# Binder edits against a DUF3104 domain-containing protein

Target, a DUF3104 domain-containing protein: MPPIFLSVKAGMTVICGSTETDDWWMADVIHVDGGARNPGVPTLFQVADVDDGTVRWICADLVTHIVPRV

Starting binder: NIDEEIDKAAEEFARLMSIAKKRLPKASSEQAKSIINFIIHMFRNNMKVLDEEEEKADGEAKEAVKKKKLRFFRRFLRLIRRILGIDQ

The two are predicted to dock like this:
């Protein structure tokens, strides 16, 4: 299975952190930064925490789920 | 009253979860199936732990556990509302 972060685009909502414990959190993706060596492979995301609005940059592999809209 | 707030949150969670379970399988995306399973698994595990803590706690400690339960219900409600496109 390809890593989930390959599918992450700006405007999406994601789950980050540990999904094995209660250390997960939800964020809106503001910006996707590609790697210098492979621009099609995201390495960092700028996200806004949906609970408190904190904007931070995170490693792409911290994303565990994309929150769909149905 | 915190007990009433918890009951309201639990009723709303059950209602929205029923709607999500009906919609998400029809969407047939792996992301949709994965997020539903995440919600079910994490909600059950967190609530089991918190219910056990509440049962053993007294006084102010019991109230603190109830506040944690309400916070967890509200976090999962926010997630389900995002999935359904009806956030607050």

All structures and binding effects described here are predicted by computer, not measured in a laboratory.

## 1. S34A/R75E/G85I

Binder S34 hydrogen-bonds to target H65, and binder G85 grazes target R69. Binder R75 lies against target W24 and hydrogen-bonds to its backbone. Can S34A/R75E/G85I out-bind the starting design?

Prediction: No, it falls far short, and the starting design stays. No reliable bound arrangement emerges. Placing a negative E75 near target D22 and D51 may cause repulsion, but the edits' effects cannot be separated.

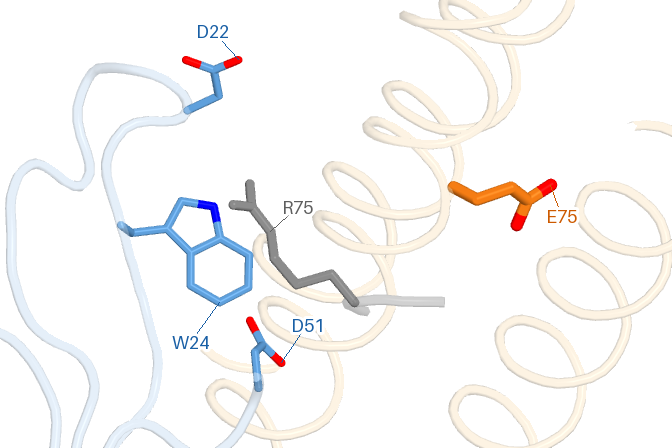
R75E overlaid on the earlier pose, with the old side chain gray, the new one orange, and target D22, W24 and D51 blue. The close-ups each come from a single predicted structure, whose polar contacts are dashed; the text follows the consensus of the predictions, so the two can differ.

## 2. A10K/N45S/I86L

Binder A10 (helix 1), N45 (helix 2) and I86 (a loop) make no lasting target contact. Does A10K/N45S/I86L make the binder stick better?

Prediction: Yes, modelled binding improves greatly, and all three edits are carried forward. K10 and L86 stay off the target, while binder S45 and H41 now hydrogen-bond to target E20. Binder N46 bonds to the backbone of target T19, although some contacts elsewhere disappear. The small serine may let helix 2 settle against this target loop, but it is not tested alone.

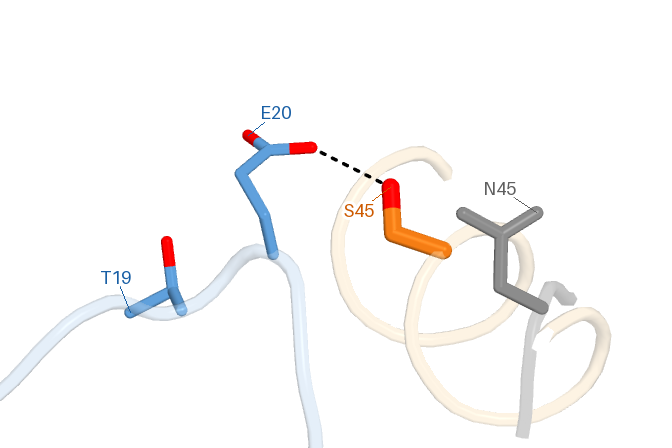
N45S beside target T19 and E20.

## 3. A20L

Binder A20, in helix 1, has no consistent partner on the target. How does A20L affect affinity relative to the best design so far?

Prediction: Computed affinity decreases, so A20 stays. L20 only brushes target V70. Some contacts form elsewhere, but binder F38, H41 and M42 lose target I15, E20 and W24, respectively. The added bulk may nudge helix 2 out of position.

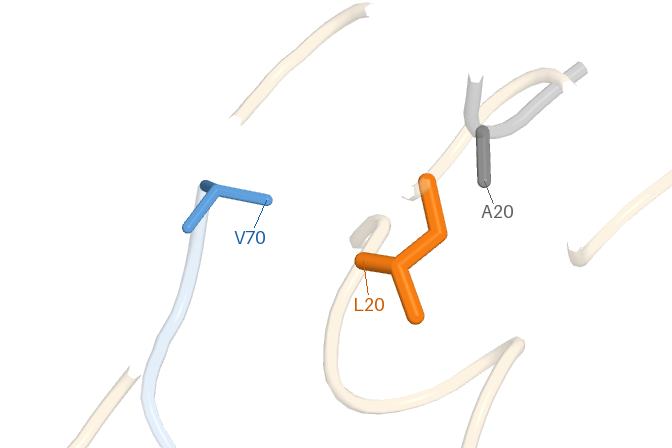
A20L with target V70.

## 4. L24Y

Binder L24, in helix 1, rests against target V70. What's the likely effect of L24Y?

Prediction: A large loss in binding is expected, and L24 is kept. Y24 makes no stable target contact here, and binder N46 and F72 also lose contacts. The larger aromatic side chain may disturb how the rest of the binder sits.

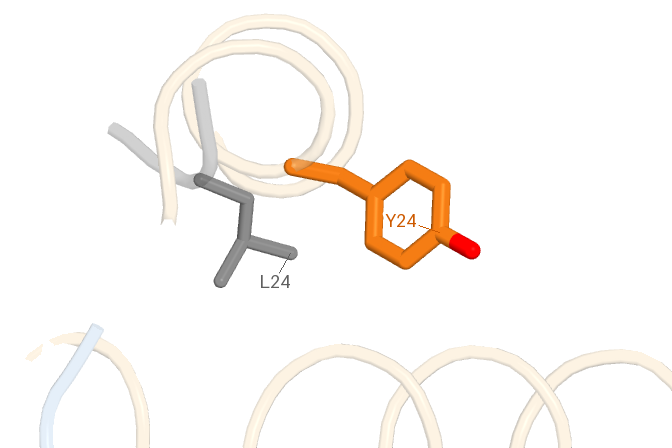
L24Y, with the old binder overlaid on the new pose and no target residue near enough to show.

## 5. L79A

Binder L79, in helix 3, nestles among target I15, M26 and V67. Does binding survive L79A intact?

Prediction: No, modelled binding weakens sharply, so L79 remains. The mutant has no dependable docked position. Alanine is probably too short to cover this hydrophobic patch and would leave a gap in the interface.

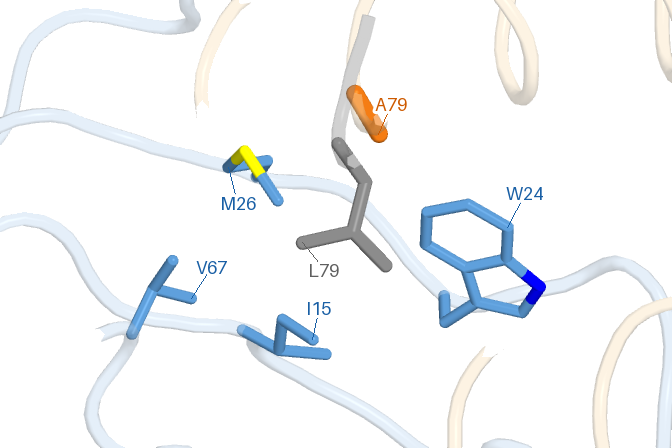
L79A among target I15, W24, M26 and V67.

## 6. K21R/R44E/E63Q

Binder K21, R44 and E63, in helices 1, 2 and 3, all lack persistent target contacts. Would K21R/R44E/E63Q hurt the binder's grip?

Prediction: Yes, it is expected to weaken binding greatly, and the edits are dropped. The new residues also stay off the target, yet binder H41 and S45 lose their hydrogen bonds to target E20. A negative E44 might disfavor the approach of that acidic loop, though direct contacts do not explain the result.

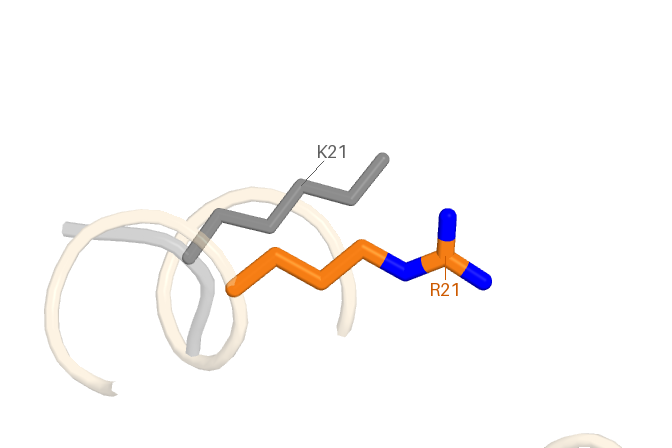
K21R, with the old binder superimposed on the new pose and no target residue in range.

## 7. R78S

Binder R78, in helix 3, lies against target M26 and V50 and forms a salt bridge with target D51. Can R78S out-bind the best design so far?

Prediction: No, its computed binding falls far short, and R78 stays. S78 merely grazes target M26, and the binder shifts position. The likely reason is that serine offers neither arginine's reach nor its positive charge.

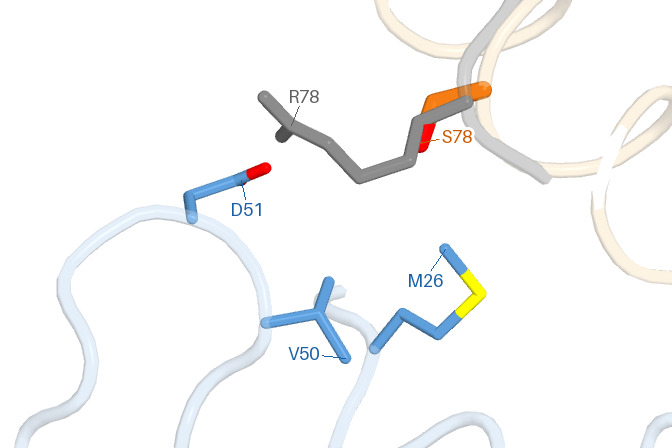
R78S with target M26, V50 and D51.

## 8. I83V

Binder I83, in helix 3, touches target P68 and shares a backbone-to-backbone hydrogen bond with target V70. Does I83V make the binder hold on more tightly?

Prediction: No, it makes modelled binding much worse, so I83 is retained. V83 keeps the hydrogen bond but leans on target V70 instead of P68, while binder L24 loses its V70 contact. Isoleucine's extra carbon may help position the target's tail.

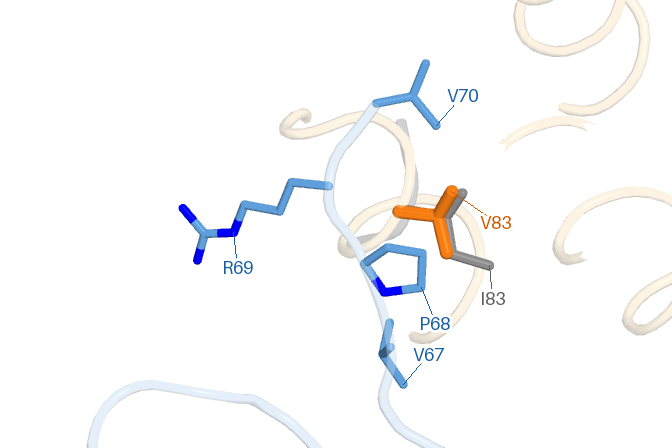
I83V beside target V67, P68, R69 and V70.

## 9. I83P

Binder I83 meets target P68 with its side chain and target V70 with its backbone. What does I83P do to affinity?

Prediction: Computed affinity decreases steeply, and I83 again stays. No convincing complex emerges. Proline lacks a backbone amide hydrogen and restricts backbone shape, so it probably distorts the helix end that meets the target's tail.

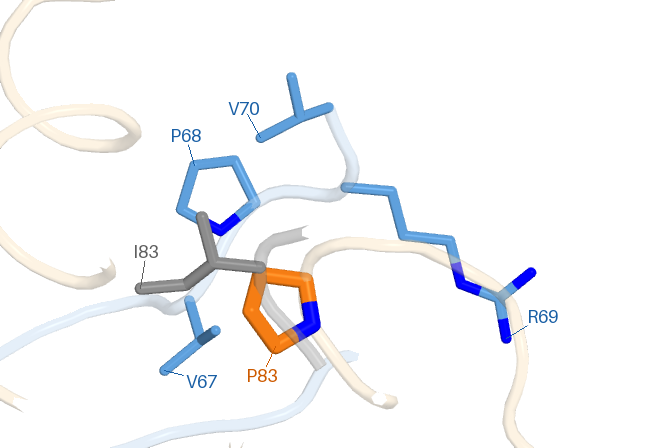
I83P beside target V67, P68, R69 and V70.

## 10. G85Q

Binder G85, in the loop after helix 3, only skims target R69. What's the likely effect of G85Q?

Prediction: A loss in binding is expected, so G85 remains. Q85 makes fuller contact with target R69, but binder H41 and S45 lose their hydrogen bonds to target E20. Glycine's flexibility may allow a better overall fit, worth more than the added contact.

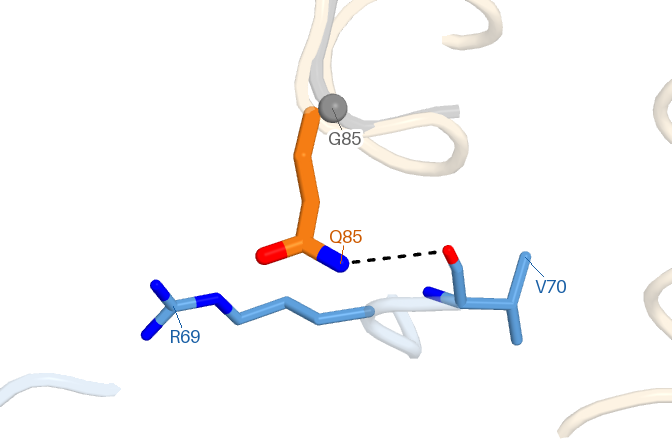
G85Q with target R69 and V70.

## 11. L24Y/L50F/R78L

Binder L24 touches target V70, binder L50 in helix 2 touches target D22, and binder R78 meets target M26, V50 and D51. Does binding survive L24Y/L50F/R78L intact?

Prediction: No, modelled binding weakens greatly, and none of the edits is kept. Y24 and F50 retain their partners here, while L78 touches target M26 and V50 but cannot form the salt bridge to D51. The missing charge plausibly contributes, although L24Y is already damaging alone.

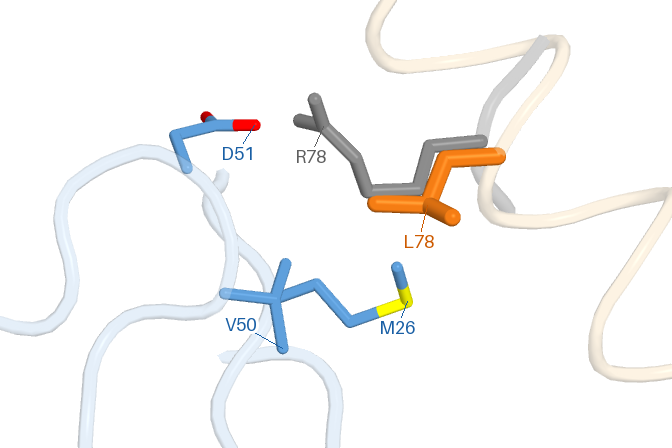
R78L with target M26, V50 and D51.

## 12. I35V/F76L/R78F

Binder I35 (helix 2) contacts target P68, binder F76 (helix 3) contacts target W24, and binder R78 pairs with target D51. Would I35V/F76L/R78F loosen the binder's grip?

Prediction: Yes, binding is expected to be far weaker, so the mutant is set aside. The binder shifts, with V35 touching target H65 and P68, and L76 still on target W24. F78 reaches target M26 and V50 but loses D51. Hydrophobic contact again seems a poor substitute for the salt bridge, though the other edits may share the blame.

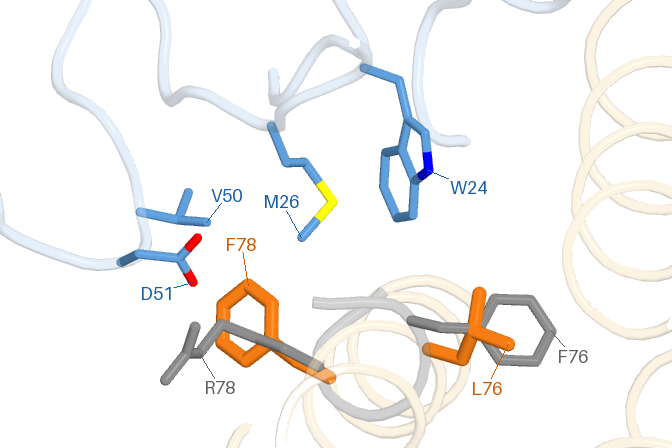
R78F and F76L with target W24, M26, V50 and D51.

## 13. H41T

Binder H41, in helix 2, sits against target E20 and hydrogen-bonds to it. Can H41T out-bind the best design so far?

Prediction: No, it falls far short in modelled binding, and H41 stays. T41 has no lasting target contact, and binder S45 and N46 lose hydrogen bonds to the same target loop. Threonine is probably too short to reach E20 and support this network.

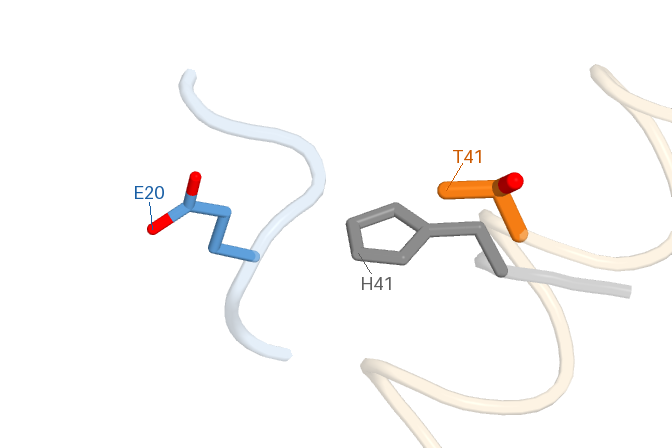
H41T with target E20.

## 14. F38M/L79F/L84V

Binder F38, in helix 2, contacts target I15 and H65. In helix 3, binder L79 contacts target I15, M26 and V67, and binder L84 brushes target V70. Does F38M/L79F/L84V make the binder stick better?

Prediction: No, computed binding becomes much worse, and the edits are discarded. M38 touches target T19 instead, F79 keeps only target M26 and V67, and V84 still grazes target V70. Neither M38 nor F79 covers target I15, suggesting that shape matters as well as hydrophobicity, though no single edit can be blamed.

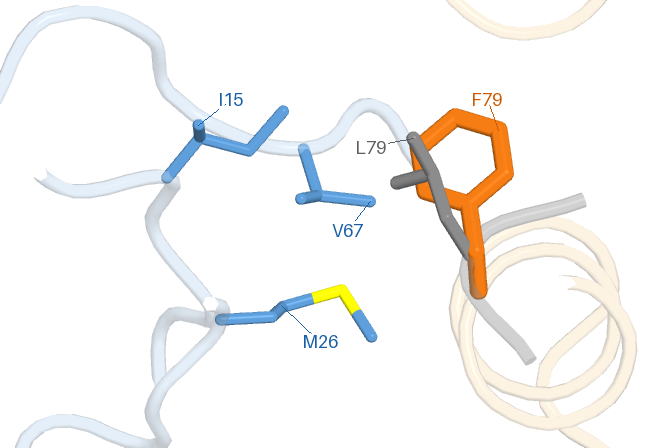
L79F among target I15, M26 and V67.

## 15. F38V/S45T/N46D

Binder F38 meets target I15 and H65, and binder S45 bonds to target E20. Binder N46, also in helix 2, touches target T21 and hydrogen-bonds to target W24 and the backbone of T19 and D22. How does F38V/S45T/N46D affect affinity?

Prediction: Modelled affinity decreases sharply, so nothing is carried forward. V38 keeps only target H65, T45 loses contact, and D46 keeps only the bond to target W24. Aspartate lacks asparagine's hydrogen-bond donor and brings negative charge to an acidic loop, which may explain part of the combined loss.

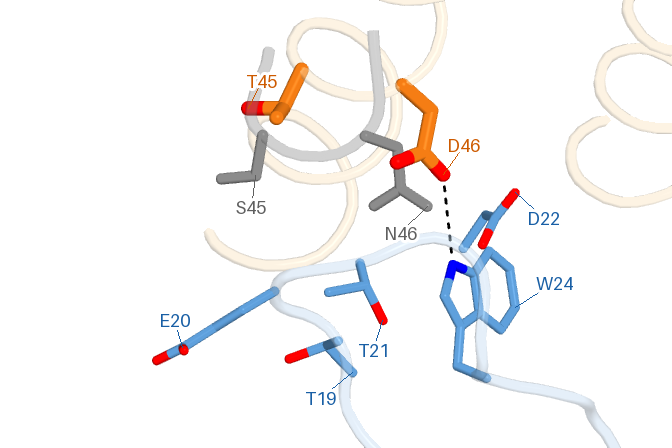
N46D and S45T with target T19, E20, T21, D22 and W24.

## 16. K68R

Binder K68, in helix 3, forms a salt bridge with target D22. What's the likely effect of K68R?

Prediction: A gain in binding is expected, and this mutant becomes the best design so far. R68 forms the same salt bridge, so the contacts alone do not explain the gain. Arginine's broad guanidinium group may pair with the carboxylate in a better geometry.

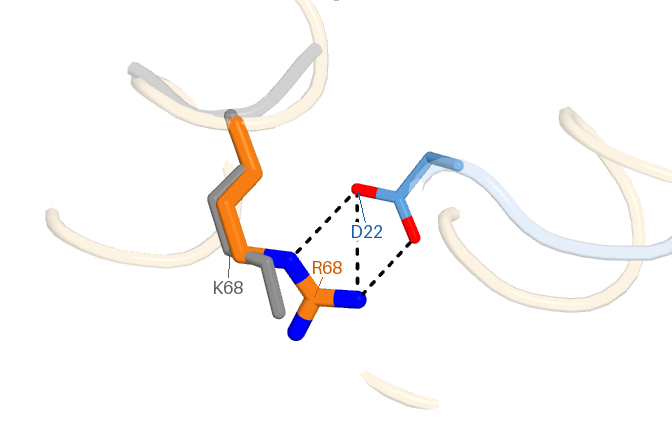
K68R with target D22.

## 17. F76L

Binder F76 rests against target W24 in the design that now carries R68. Does binding survive F76L intact?

Prediction: No, computed binding weakens greatly, so F76 stays. L76 still touches target W24, but binder H41 loses target E20 and binder L24 loses target V70. An aromatic ring probably fits the tryptophan better than leucine does, helping to seat the whole binder.

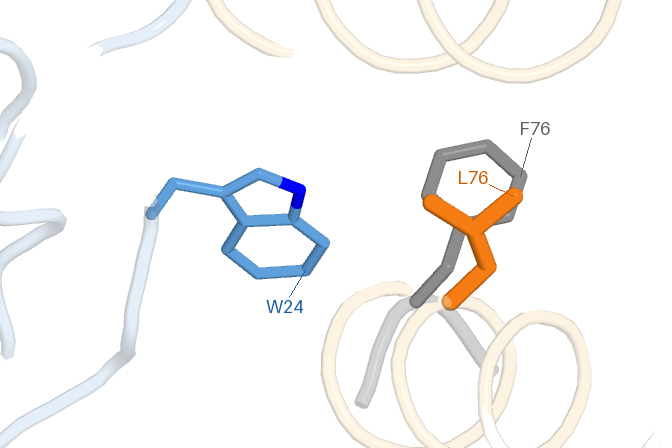
F76L with target W24.

## What this target wants from a binder

The best design overall carries A10K/N45S/K68R/I86L and is predicted to bind far better than the starting design, with a confidently modelled interface.

Final binder: NIDEEIDKAKEEFARLMSIAKKRLPKASSEQAKSIINFIIHMFRSNMKVLDEEEEKADGEAKEAVKKRKLRFFRRFLRLIRRILGLDQ

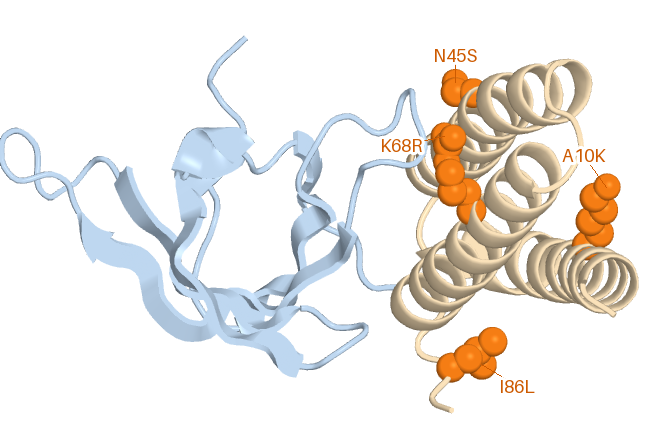
The final complex, with the target pale blue, the binder pale orange and the side chains changed from the start as orange spheres.

The predictions favor a closely fitted hydrophobic center: binder F38 and L79 over target I15, and binder M42, F72 and F76 around target W24. Along the target's tail, they favor aliphatic side chains, with binder I35 and I83 on target P68 and binder L24 on target V70.

The target's acidic loop appears to suit uncharged hydrogen-bonding side chains on helix 2, namely binder H41, a small S45 and N46. On helix 3, the predictions favor arginines. Binder R68, R78 and R82 pair with target D22, D51 and D28, respectively, while binder R75 bonds to the target backbone.

The predictions argue against shrinking binder positions 41, 76, 78, 79 or 83, placing proline at 83, or adding bulk at 20, 24 or 85. Acidic residues at binder positions 44, 46 and 75 also look unfavorable, although each appears only alongside other edits.